A protein surface that mixes greasy side chains with charged ones poses a double problem: a binder must cover the nonpolar patches without stranding the charges away from water. The site considered here is of this kind, built mostly from helices, on a tail component of an unclassified Caudoviricetes virus (the sequence may be a single domain). The binder is a helical miniprotein of 77 residues. Every structure and every effect on binding below is computed, and none is measured.

Target sequence: MAIRVGMTLHGLDELEAALRELPTRLAKNTLRRSLLKAAKIMEEAMAGNAPSNRLRVRIVTSASLSKRQRAMSPIKRKPSEVTVYVGSRPLRHAHLVEFGSGPRYNKAGAYRGSMPAHPYVRPGFDSTAMPVIVEFGRILGPEIERTAARYAKKQAKAKAYGNV

Starting binder: MKTPAERYSEALRERLRRTDDPEDRLAIAFLRFALGIQSGDREAAEEFRDALRESDDRELAALFLEDIEELLEEMDS

Structure prediction before any mutation:
């Protein structure tokens, strides 16, 4: 079973509006980079809690690598993966993935099983949720400023060429 | 002179005032808190605390409320 922890990112339009000089594409990239860096804290905690080295090496942080991580699993259980989203309901999505459904039955009434819990993922998430937010904040401000500065230099150079 | 991050935080503050959905408010308050944590922005921390208290997601609130309240106490010292 693939486990995905995420926050839905809101405020992308607000980021563009507030900065006026920063296109939405650059704002998306800045938020994604900052979140991926901060999520390394969570990845390391999940890996440290993993019950085996085989599960440890499957813990990744990605918005774009989840298919590759699942393909590396030798068991039909979904690989351990973390997709990090910043938004309003990250824990509800994590609970749906991590705990699955309760007991389930096929159409003939026979027990099909339940989705087994992977306690190393949830404890790693719970223990690092606040540290990830702190680290994300530490990274995000400077990343916004660096991205805005680079964009402003590019725009100034383009105007100089256009005016010459 | 305001930095780009400060302008973004102020835009989020304005949006928060106009947002009624508790979960949208929580997402906005979260971003403001993250942007303000290194500078000790008490208002952003209080807004995040309040948004957590307003949220119907009690498990999420339980994860953060004690840490946020402890952080606010440290800001008062």
């Amino acid at each position: 079973m693939a486990i995905r922890v995420g926050m839905t990112l809101h405020g992308l339009d607000e980021l563009e509006a507030a900065l006026r000089e920063l296109p939405t594409r650059l704002a998306k990239n800045t938020l994604r980079r900052s979140l991926l860096k901060a999520a390394k804290i969570m990845e390391e905690a999940m890996a440290g809690n993993a019950p085996s080295n085989r599960l440890r090496v499957r813990i990744v942080t990605s918005a774009s690598l989840s298919k590759r991580q699942r393909a590396m699993s030798p068991i039909k259980r979904k690989p351990s993966e973390v997709t990090v989203y910043v938004g309003s309901r990250p824990l509800r999505h994590a609970h749906l993935v991590e705990f699955g459904s309760g007991p389930r039955y096929n159409k003939a009434g026979a027990y099909r099983g339940s989705m087994p819990a992977h306690p190393y993922v949830r404890p790693g998430f719970d223990s690092t949720a606040m540290p990830v937010i702190v680290e994300f904040g530490r990274i995000l401000g400077p990343e916004i400023e660096r991205t805005a500065a680079r964009y402003a230099k590019k725009q100034a150079k383009a105007k100089a060429y256009g005016n010459v | 002179m305001k930095t780009p991050a400060e302008r973004y935080s102020e835009a989020l503050r304005e949006r928060l005032r106009r947002t009624d959905d508790p979960e949208d408010r929580l997402a906005i308050a979260f971003l403001r808190f993250a942007l303000g944590i290194q500078s000790g922005d008490r208002e952003a921390a209080e807004e995040f605390r309040d948004a957590l208290r307003e949220s119907d997601d009690r498990e999420l609130a339980a994860l953060f409320l004690e840490d946020i309240e402890e952080l606010l106490e440290e800001m008062d010292s």

At the outset, binder helix 1 lies against target Glu14, Leu15, Ala18 and Ile144, helix 2 against target Ile133, Phe136 and Leu140, and helix 4 against target Met130. Each variant is made from, and compared with, the current lead, which is initially the starting binder. Swaps always refer to binder residues.

## Variant 1: Two charges

The swaps are Tyr8→Arg + Gln38→Glu. Tyr8, in helix 1, hydrogen-bonds to the backbone of target Gly11 and rests against Glu14, Leu15, Ala18 and Ile144. Gln38, in helix 2, touches target Arg138. Predicted affinity decreases, and the model cannot place the binder reliably. Arginine seems ill suited to the tyrosine's largely nonpolar surroundings, though either swap could be responsible.

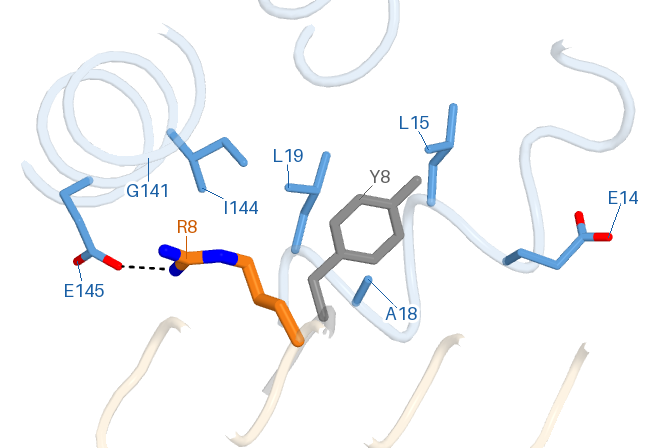
Tyr8→Arg near target Glu14, Leu15 and Ile144, with the old side chain gray, the new one orange and target residues blue. In every panel, a dashed line is a polar contact in that particular model; only those that persist from model to model count as bonds in the text.

## Variant 2: A ring in helix 4

Ile68→Trp replaces a side chain that touches target Met130. The result is a decrease in predicted affinity, with no dependable binding arrangement. The indole may be too bulky for this position.

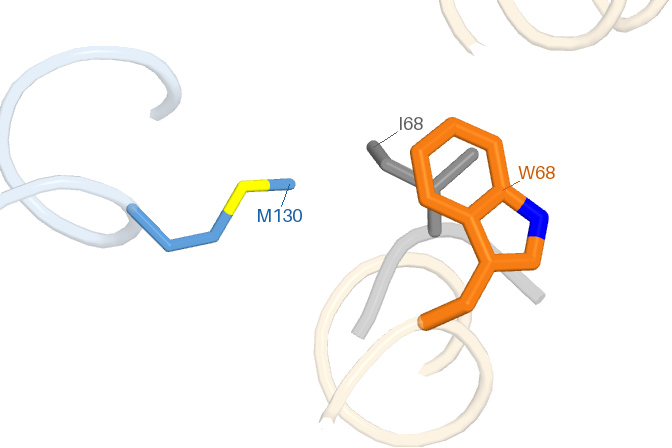
Ile68→Trp beside target Met130, with the variant laid onto the earlier design's pose.

## Variant 3: Along helix 2

Ala34→Leu + Gln38→Glu alters residues that meet target Phe136 and Arg138, respectively. Predicted affinity decreases, and the binder's placement becomes uncertain. Leucine may crowd Phe136, and any attraction between glutamate and Arg138 is evidently not enough to rescue the pair.

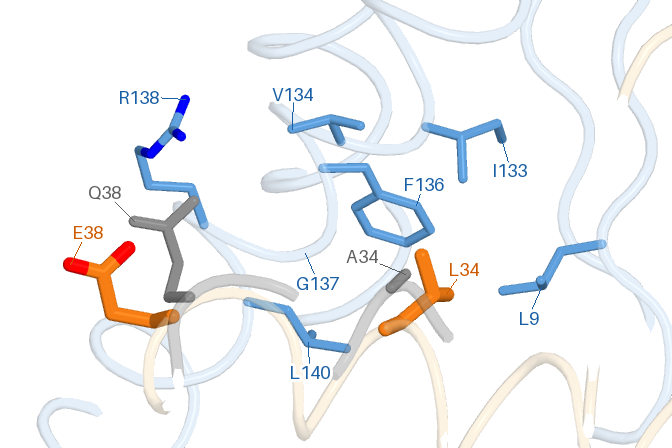
Ala34→Leu + Gln38→Glu near target Phe136 and Arg138.

## Variant 4: Positions 8, 15 and 31

In Tyr8→Met + Arg15→Ile + Leu31→Lys, the tyrosine leaves its seat by target Leu15 and Ile144. Arg15 forms a salt bridge with target Glu14, and Leu31 touches target Leu9 and Phe136. Here predicted affinity decreases and no trustworthy complex emerges. Removing a hydrogen-bond donor, breaking an ion pair and charging a greasy patch could each contribute.

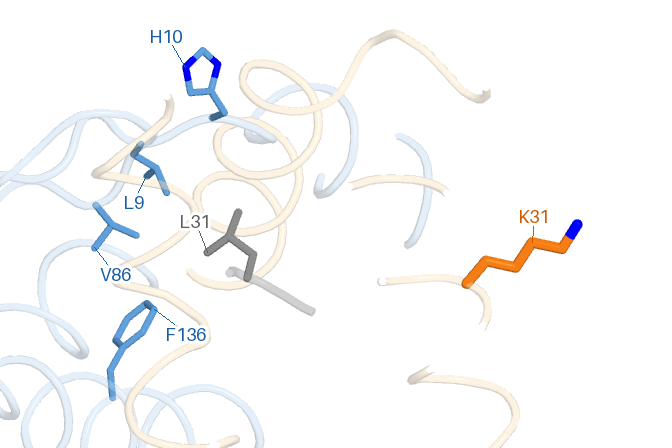
Leu31→Lys near target Leu9 and Phe136, with the variant laid onto the earlier design's pose.

## Variant 5: Positions 8, 11 and 34

Tyr8→Arg + Ala11→Met + Ala34→Gly changes the same tyrosine, an alanine that grazes target Glu14, and the alanine against target Phe136. A decrease in predicted affinity follows, again without a reliable placement. Besides the charge at position 8, glycine is a suspect, since it removes a methyl contact and tends to loosen helices.

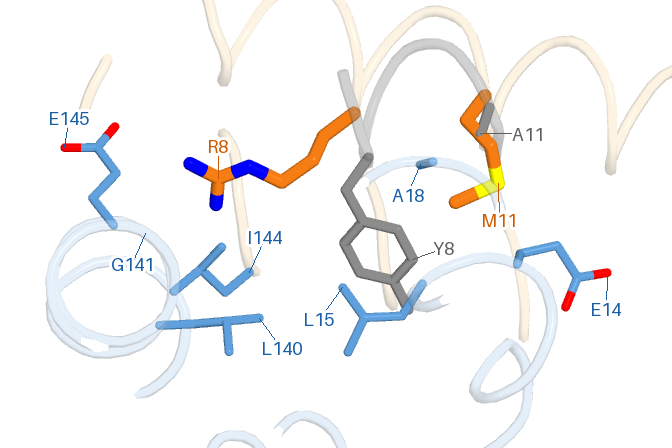
Tyr8→Arg + Ala11→Met near target Glu14, Leu15 and Ile144, laid onto the earlier design's pose.

## Variant 6: Proline at position 38

Gln38→Pro replaces the glutamine lying against target Arg138. Predicted affinity increases, and this variant becomes the current lead. Pro38 sits against target Gly137, and binder Ile37 now reaches that glycine too. Proline often disrupts helices, but here its compact ring may let the binder settle close to a spot where the target has no side chain.

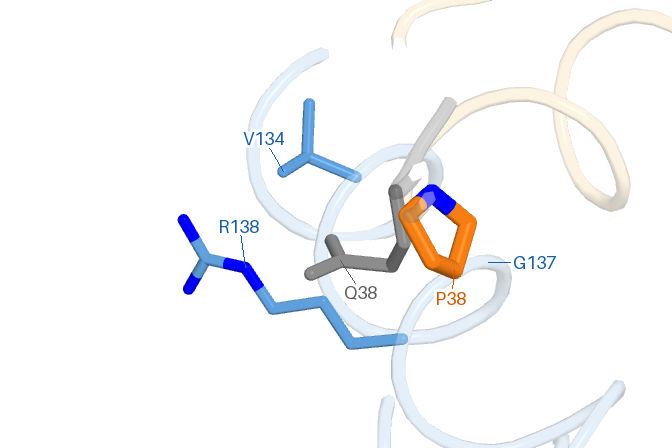
Gln38→Pro near target Val134, Gly137 and Arg138.

## Variant 7: Arginine at position 8

Tyr8→Arg now comes alone, replacing the ring that contacts target Leu15 and Ile144 and bonds to Gly11. Predicted affinity decreases sharply, and the model finds no convincing fit. This swap is therefore sufficient for a loss. Arginine can donate hydrogen bonds, but its flexible, charged side chain probably cannot substitute for an aromatic ring among these residues.

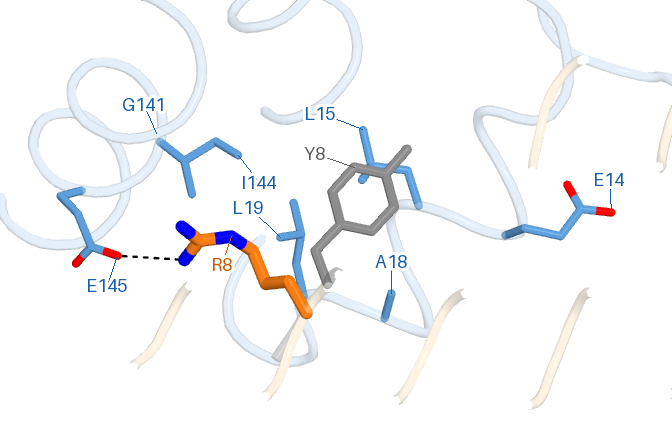
Tyr8→Arg near target Leu15, Ala18 and Ile144.

## Variant 8: Three smaller side chains

The swaps are Tyr8→His + Phe30→Leu + Ile37→Ala. Beyond the tyrosine's contacts, Phe30 touches target Leu9, Ile133 and Phe136, while Ile37 touches target Ile133, Val134 and Gly137. Predicted affinity decreases.

The binder shifts. His8 meets target Leu19 and Ile144 without the bond to Gly11, Leu30 keeps only Ile133, and Ala37 just brushes Val134. Binder Asp24 also approaches the like charge of target Glu14. Thinner packing and repulsion are both plausible causes.

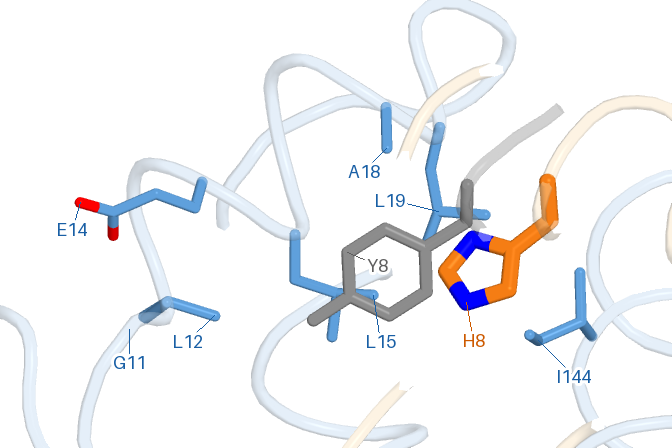
Tyr8→His near target Gly11, Leu19 and Ile144.

## Variant 9: Helices 2 and 4

Leu31→Met + Phe64→His changes a leucine that, in the current lead, touches target Gly11, and a phenylalanine against target Ala129, Met130 and Ile133. There is a large increase in predicted affinity, and both swaps are carried forward.

Met31 reaches target Leu9 and Phe136, while His64 retains Ala129 and Met130. Farther away, binder Arg7 trades a salt bridge with target Glu21 for a hydrogen bond to the backbone of Ala18. Flexible methionine may fit the nonpolar patch better, but the gain belongs to the pair.

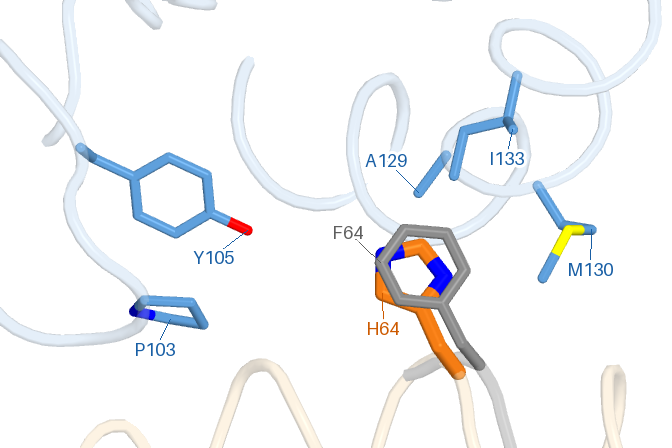
Phe64→His near target Ala129, Met130 and Ile133.

## Variant 10: Near the two ends

Ala5→Arg + Ser77→Arg affects a residue whose backbone hydrogen-bonds to target Glu145 and a terminal residue with no lasting target contact. Predicted affinity is essentially unchanged, so the current lead stays. Arg5 keeps the backbone bond and adds contact with target Gly141, while Arg77 remains uninvolved. An added contact need not bring a gain.

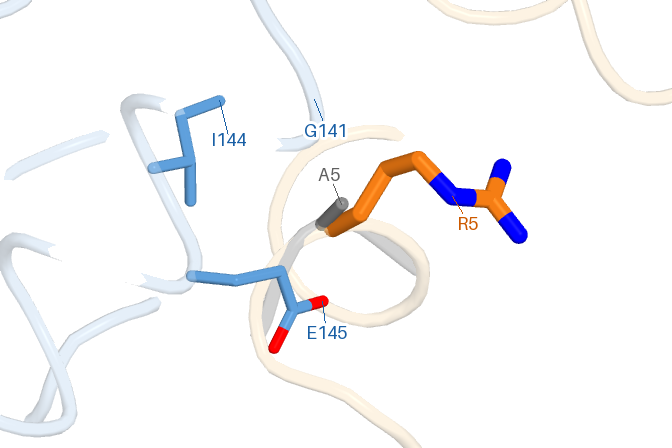
Ala5→Arg near target Gly141, Ile144 and Glu145.

## Variant 11: Positions 7, 11 and 38

Arg7→Gln + Ala11→Leu + Pro38→Ile replaces the arginine bonded to target Ala18, an alanine now against target Glu14, and the proline on target Gly137. Predicted affinity decreases steeply.

Gln7 touches Ala18 without the hydrogen bond, and Leu11 still meets Glu14. Ile38 contacts target Arg138 and Pro142 instead of Gly137, and binder Ile37 loses target Ile133. The missing bond and a looser seating of helix 2 may both matter.

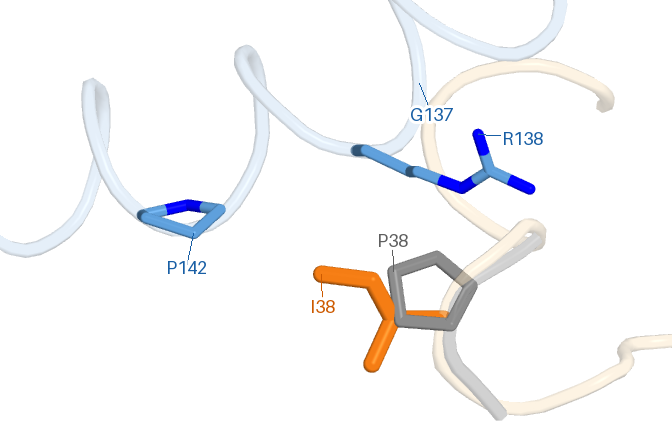
Pro38→Ile near target Gly137, Arg138 and Pro142.

## Variant 12: Positions 8, 28 and 30

Tyr8→Ala + Ile28→Leu + Phe30→Tyr removes the ring bonded to target Gly11. Ile28 skims target His10 and Gly11, and Phe30 meets target Leu9, Ile133 and Phe136. The decrease in predicted affinity is large.

Ala8 touches only Leu15, Leu28 remains marginal, and Tyr30 loses Phe136. The backbone bond from binder Ala5 to target Glu145 also disappears. The space vacated at position 8 is a likely contributor, though it is not isolated here.

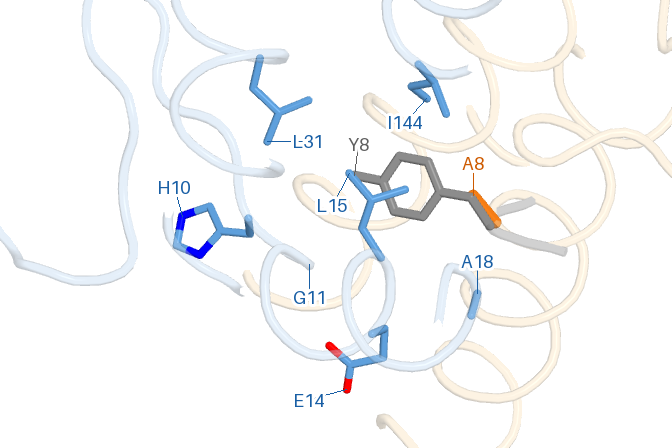
Tyr8→Ala near target Gly11, Leu15 and Ile144.

## Variant 13: Lysine and valine

Ile28→Lys + His64→Val changes the residue skimming target His10 and Gly11 and the histidine against target Ala129 and Met130. Predicted affinity decreases markedly.

Lys28 makes a salt bridge with target Glu14, and Val64 keeps the histidine's partners. However, the binder moves, and its Arg7 loses target Ala18. The new ion pair may come at the expense of the fit elsewhere, or valine, a poor helix former, may disturb helix 4.

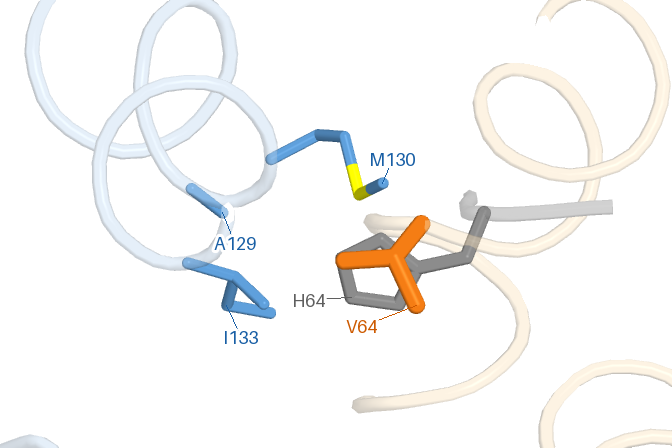
His64→Val near target Ala129, Met130 and Ile133.

## Variant 14: Two leucines

Pro4→Leu + Met31→Leu replaces a proline against target Leu19, Glu145 and Ala148, and the methionine against target Leu9 and Phe136. For this pair, predicted affinity decreases.

Leu4 touches target Leu19 and Ile144 and bonds to Glu145 through its backbone. Leu31 returns to target Gly11, and binder Tyr8 loses its hydrogen bond to that glycine. The result fits a preference for methionine at 31, although position 4 could also explain it.

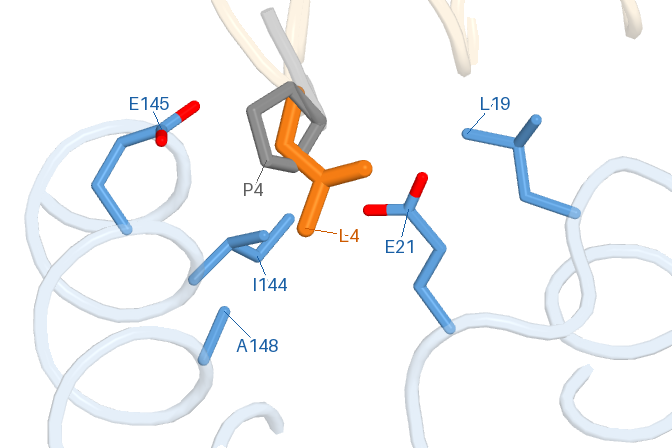
Pro4→Leu near target Leu19, Ile144 and Glu145.

## Variant 15: Isoleucine at position 7

Arg7→Ile replaces the side chain that touches target Ala18 and hydrogen-bonds to its backbone. Predicted affinity decreases by a wide margin.

Ile7 still touches Ala18 but has no side-chain donor. The bonds from binder Ala5 to target Glu145 and from binder Tyr8 to target Gly11 vanish as well. Arginine probably helps hold helix 1 in register, a reading that also fits the missing bond with glutamine in variant 11.

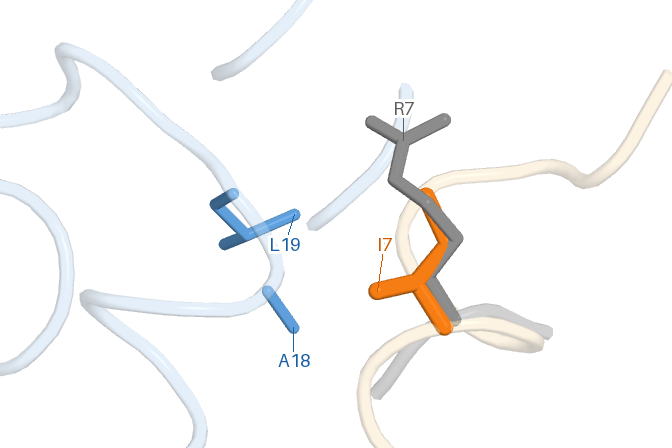
Arg7→Ile beside target Ala18 and Leu19.

## Variant 16: Positions 4, 12 and 35

Pro4→Glu + Leu12→Ala + Leu35→Phe alters the proline by target Leu19, Glu145 and Ala148, a leucine against target Glu14, and another against target Leu140. Predicted affinity decreases greatly, and the complex cannot be modelled with confidence. Glu4 might repel Glu145, Ala12 offers less surface, and Phe35 might crowd Leu140; these possibilities cannot be separated.

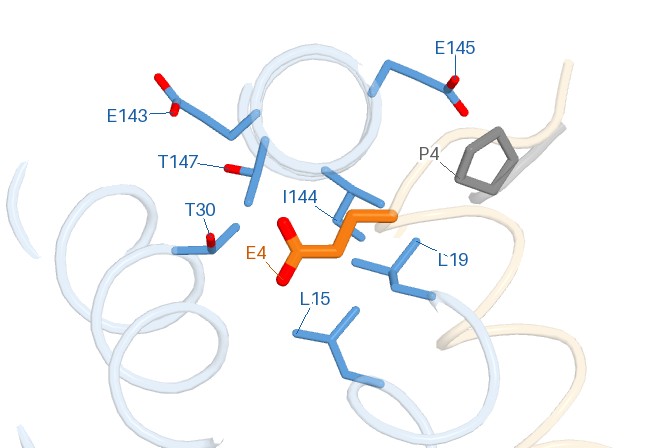
Pro4→Glu near target Leu19 and Glu145, with the variant laid onto the earlier design's pose.

## Variant 17: A loop and helix 4

In Asp57→Glu + Ile68→Arg, the loop aspartate forms a salt bridge with target Arg104, while the isoleucine now only grazes target Met130. A large decrease in predicted affinity results, leaving the binder's position unresolved. Such modest contacts explain it poorly. Since tryptophan at 68 also loses, that isoleucine may support the binder's own fold.

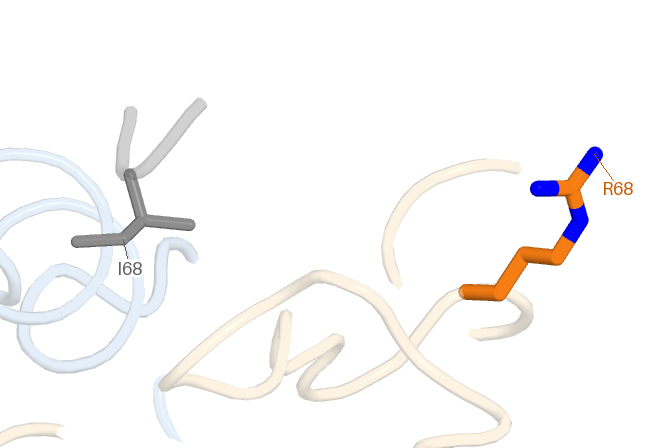
Ile68→Arg laid onto the earlier design's pose, with no target residue close enough to be drawn.

## Variant 18: Positions 5, 24 and 30

The swaps are Ala5→Arg + Asp24→Glu + Phe30→Met. Ala5 bonds through its backbone to target Glu145, Asp24 has no persistent target contact, and Phe30 touches target Leu9, Ile133 and Phe136. Predicted affinity increases, and all three swaps are kept.

Arg5 again adds target Gly141, Glu24 stays free of the target, and Met30 retains only Ile133. The contacts do not explain the gain. Arg5 brings no benefit alongside Arg77 in variant 10, which hints at the other swaps without proving either.

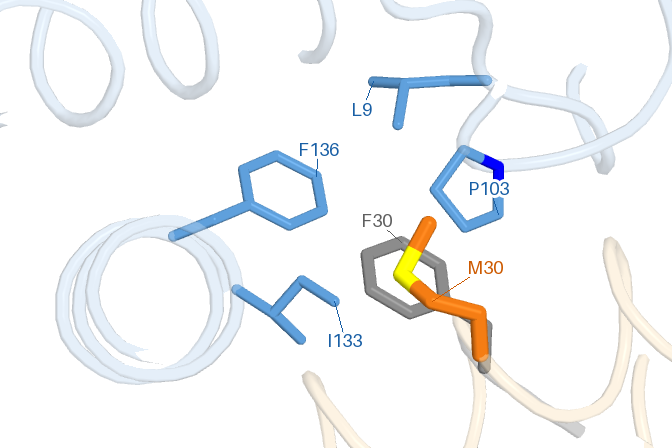
Phe30→Met near target Leu9, Ile133 and Phe136.

## The resulting design

Variant 18 is the best overall, with a confidently modelled interface and far higher predicted affinity than the start. It carries Ala5→Arg + Asp24→Glu + Phe30→Met + Leu31→Met + Gln38→Pro + Phe64→His.

Final binder: MKTPRERYSEALRERLRRTDDPEERLAIAMMRFALGIPSGDREAAEEFRDALRESDDRELAALHLEDIEELLEEMDS

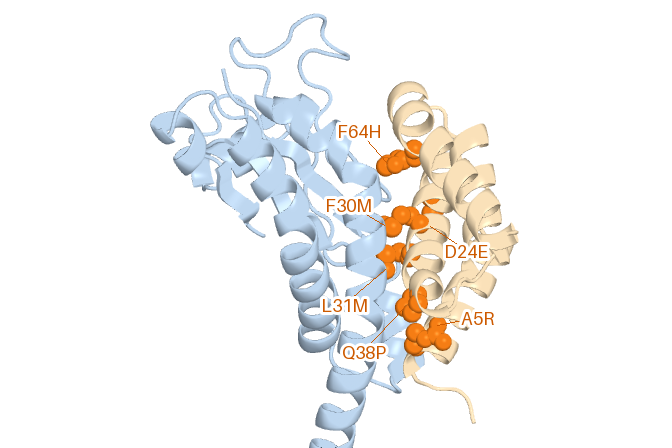
The whole final complex, with the target pale blue, the binder pale orange and side chains that differ from the start as orange spheres.

## What the target asks of a binder

In helix 1, the predictions favor side chains that combine packing with a hydrogen bond to the target's backbone: Tyr8 lying against target Leu15 and Ile144 while bonding to Gly11, and Arg7 bonding to target Ala18. Single swaps support keeping both. Pro4 against target Leu19 and Arg15 paired with target Glu14 accompany them, though neither is tested alone.

In helix 2, the favored surface is nonpolar: methionine at 31 for target Leu9 and Phe136, methionine at 30 for target Ile133, alanine at 34 for target Phe136, leucine at 35 for target Leu140, and isoleucine at 37 for target Val134 and Gly137. Proline is preferred at 38, the only gain traced to a single swap. Helix 4 covers target Ala129 and Met130 with His64, which arrives together with Met31.

The predictions argue against arginine at 8, isoleucine at 7 and tryptophan at 68. More tentatively, they discourage other replacements of Tyr8, charges at 4 or 31, size changes at 34, and any new salt bridge that comes with a displaced helix 1.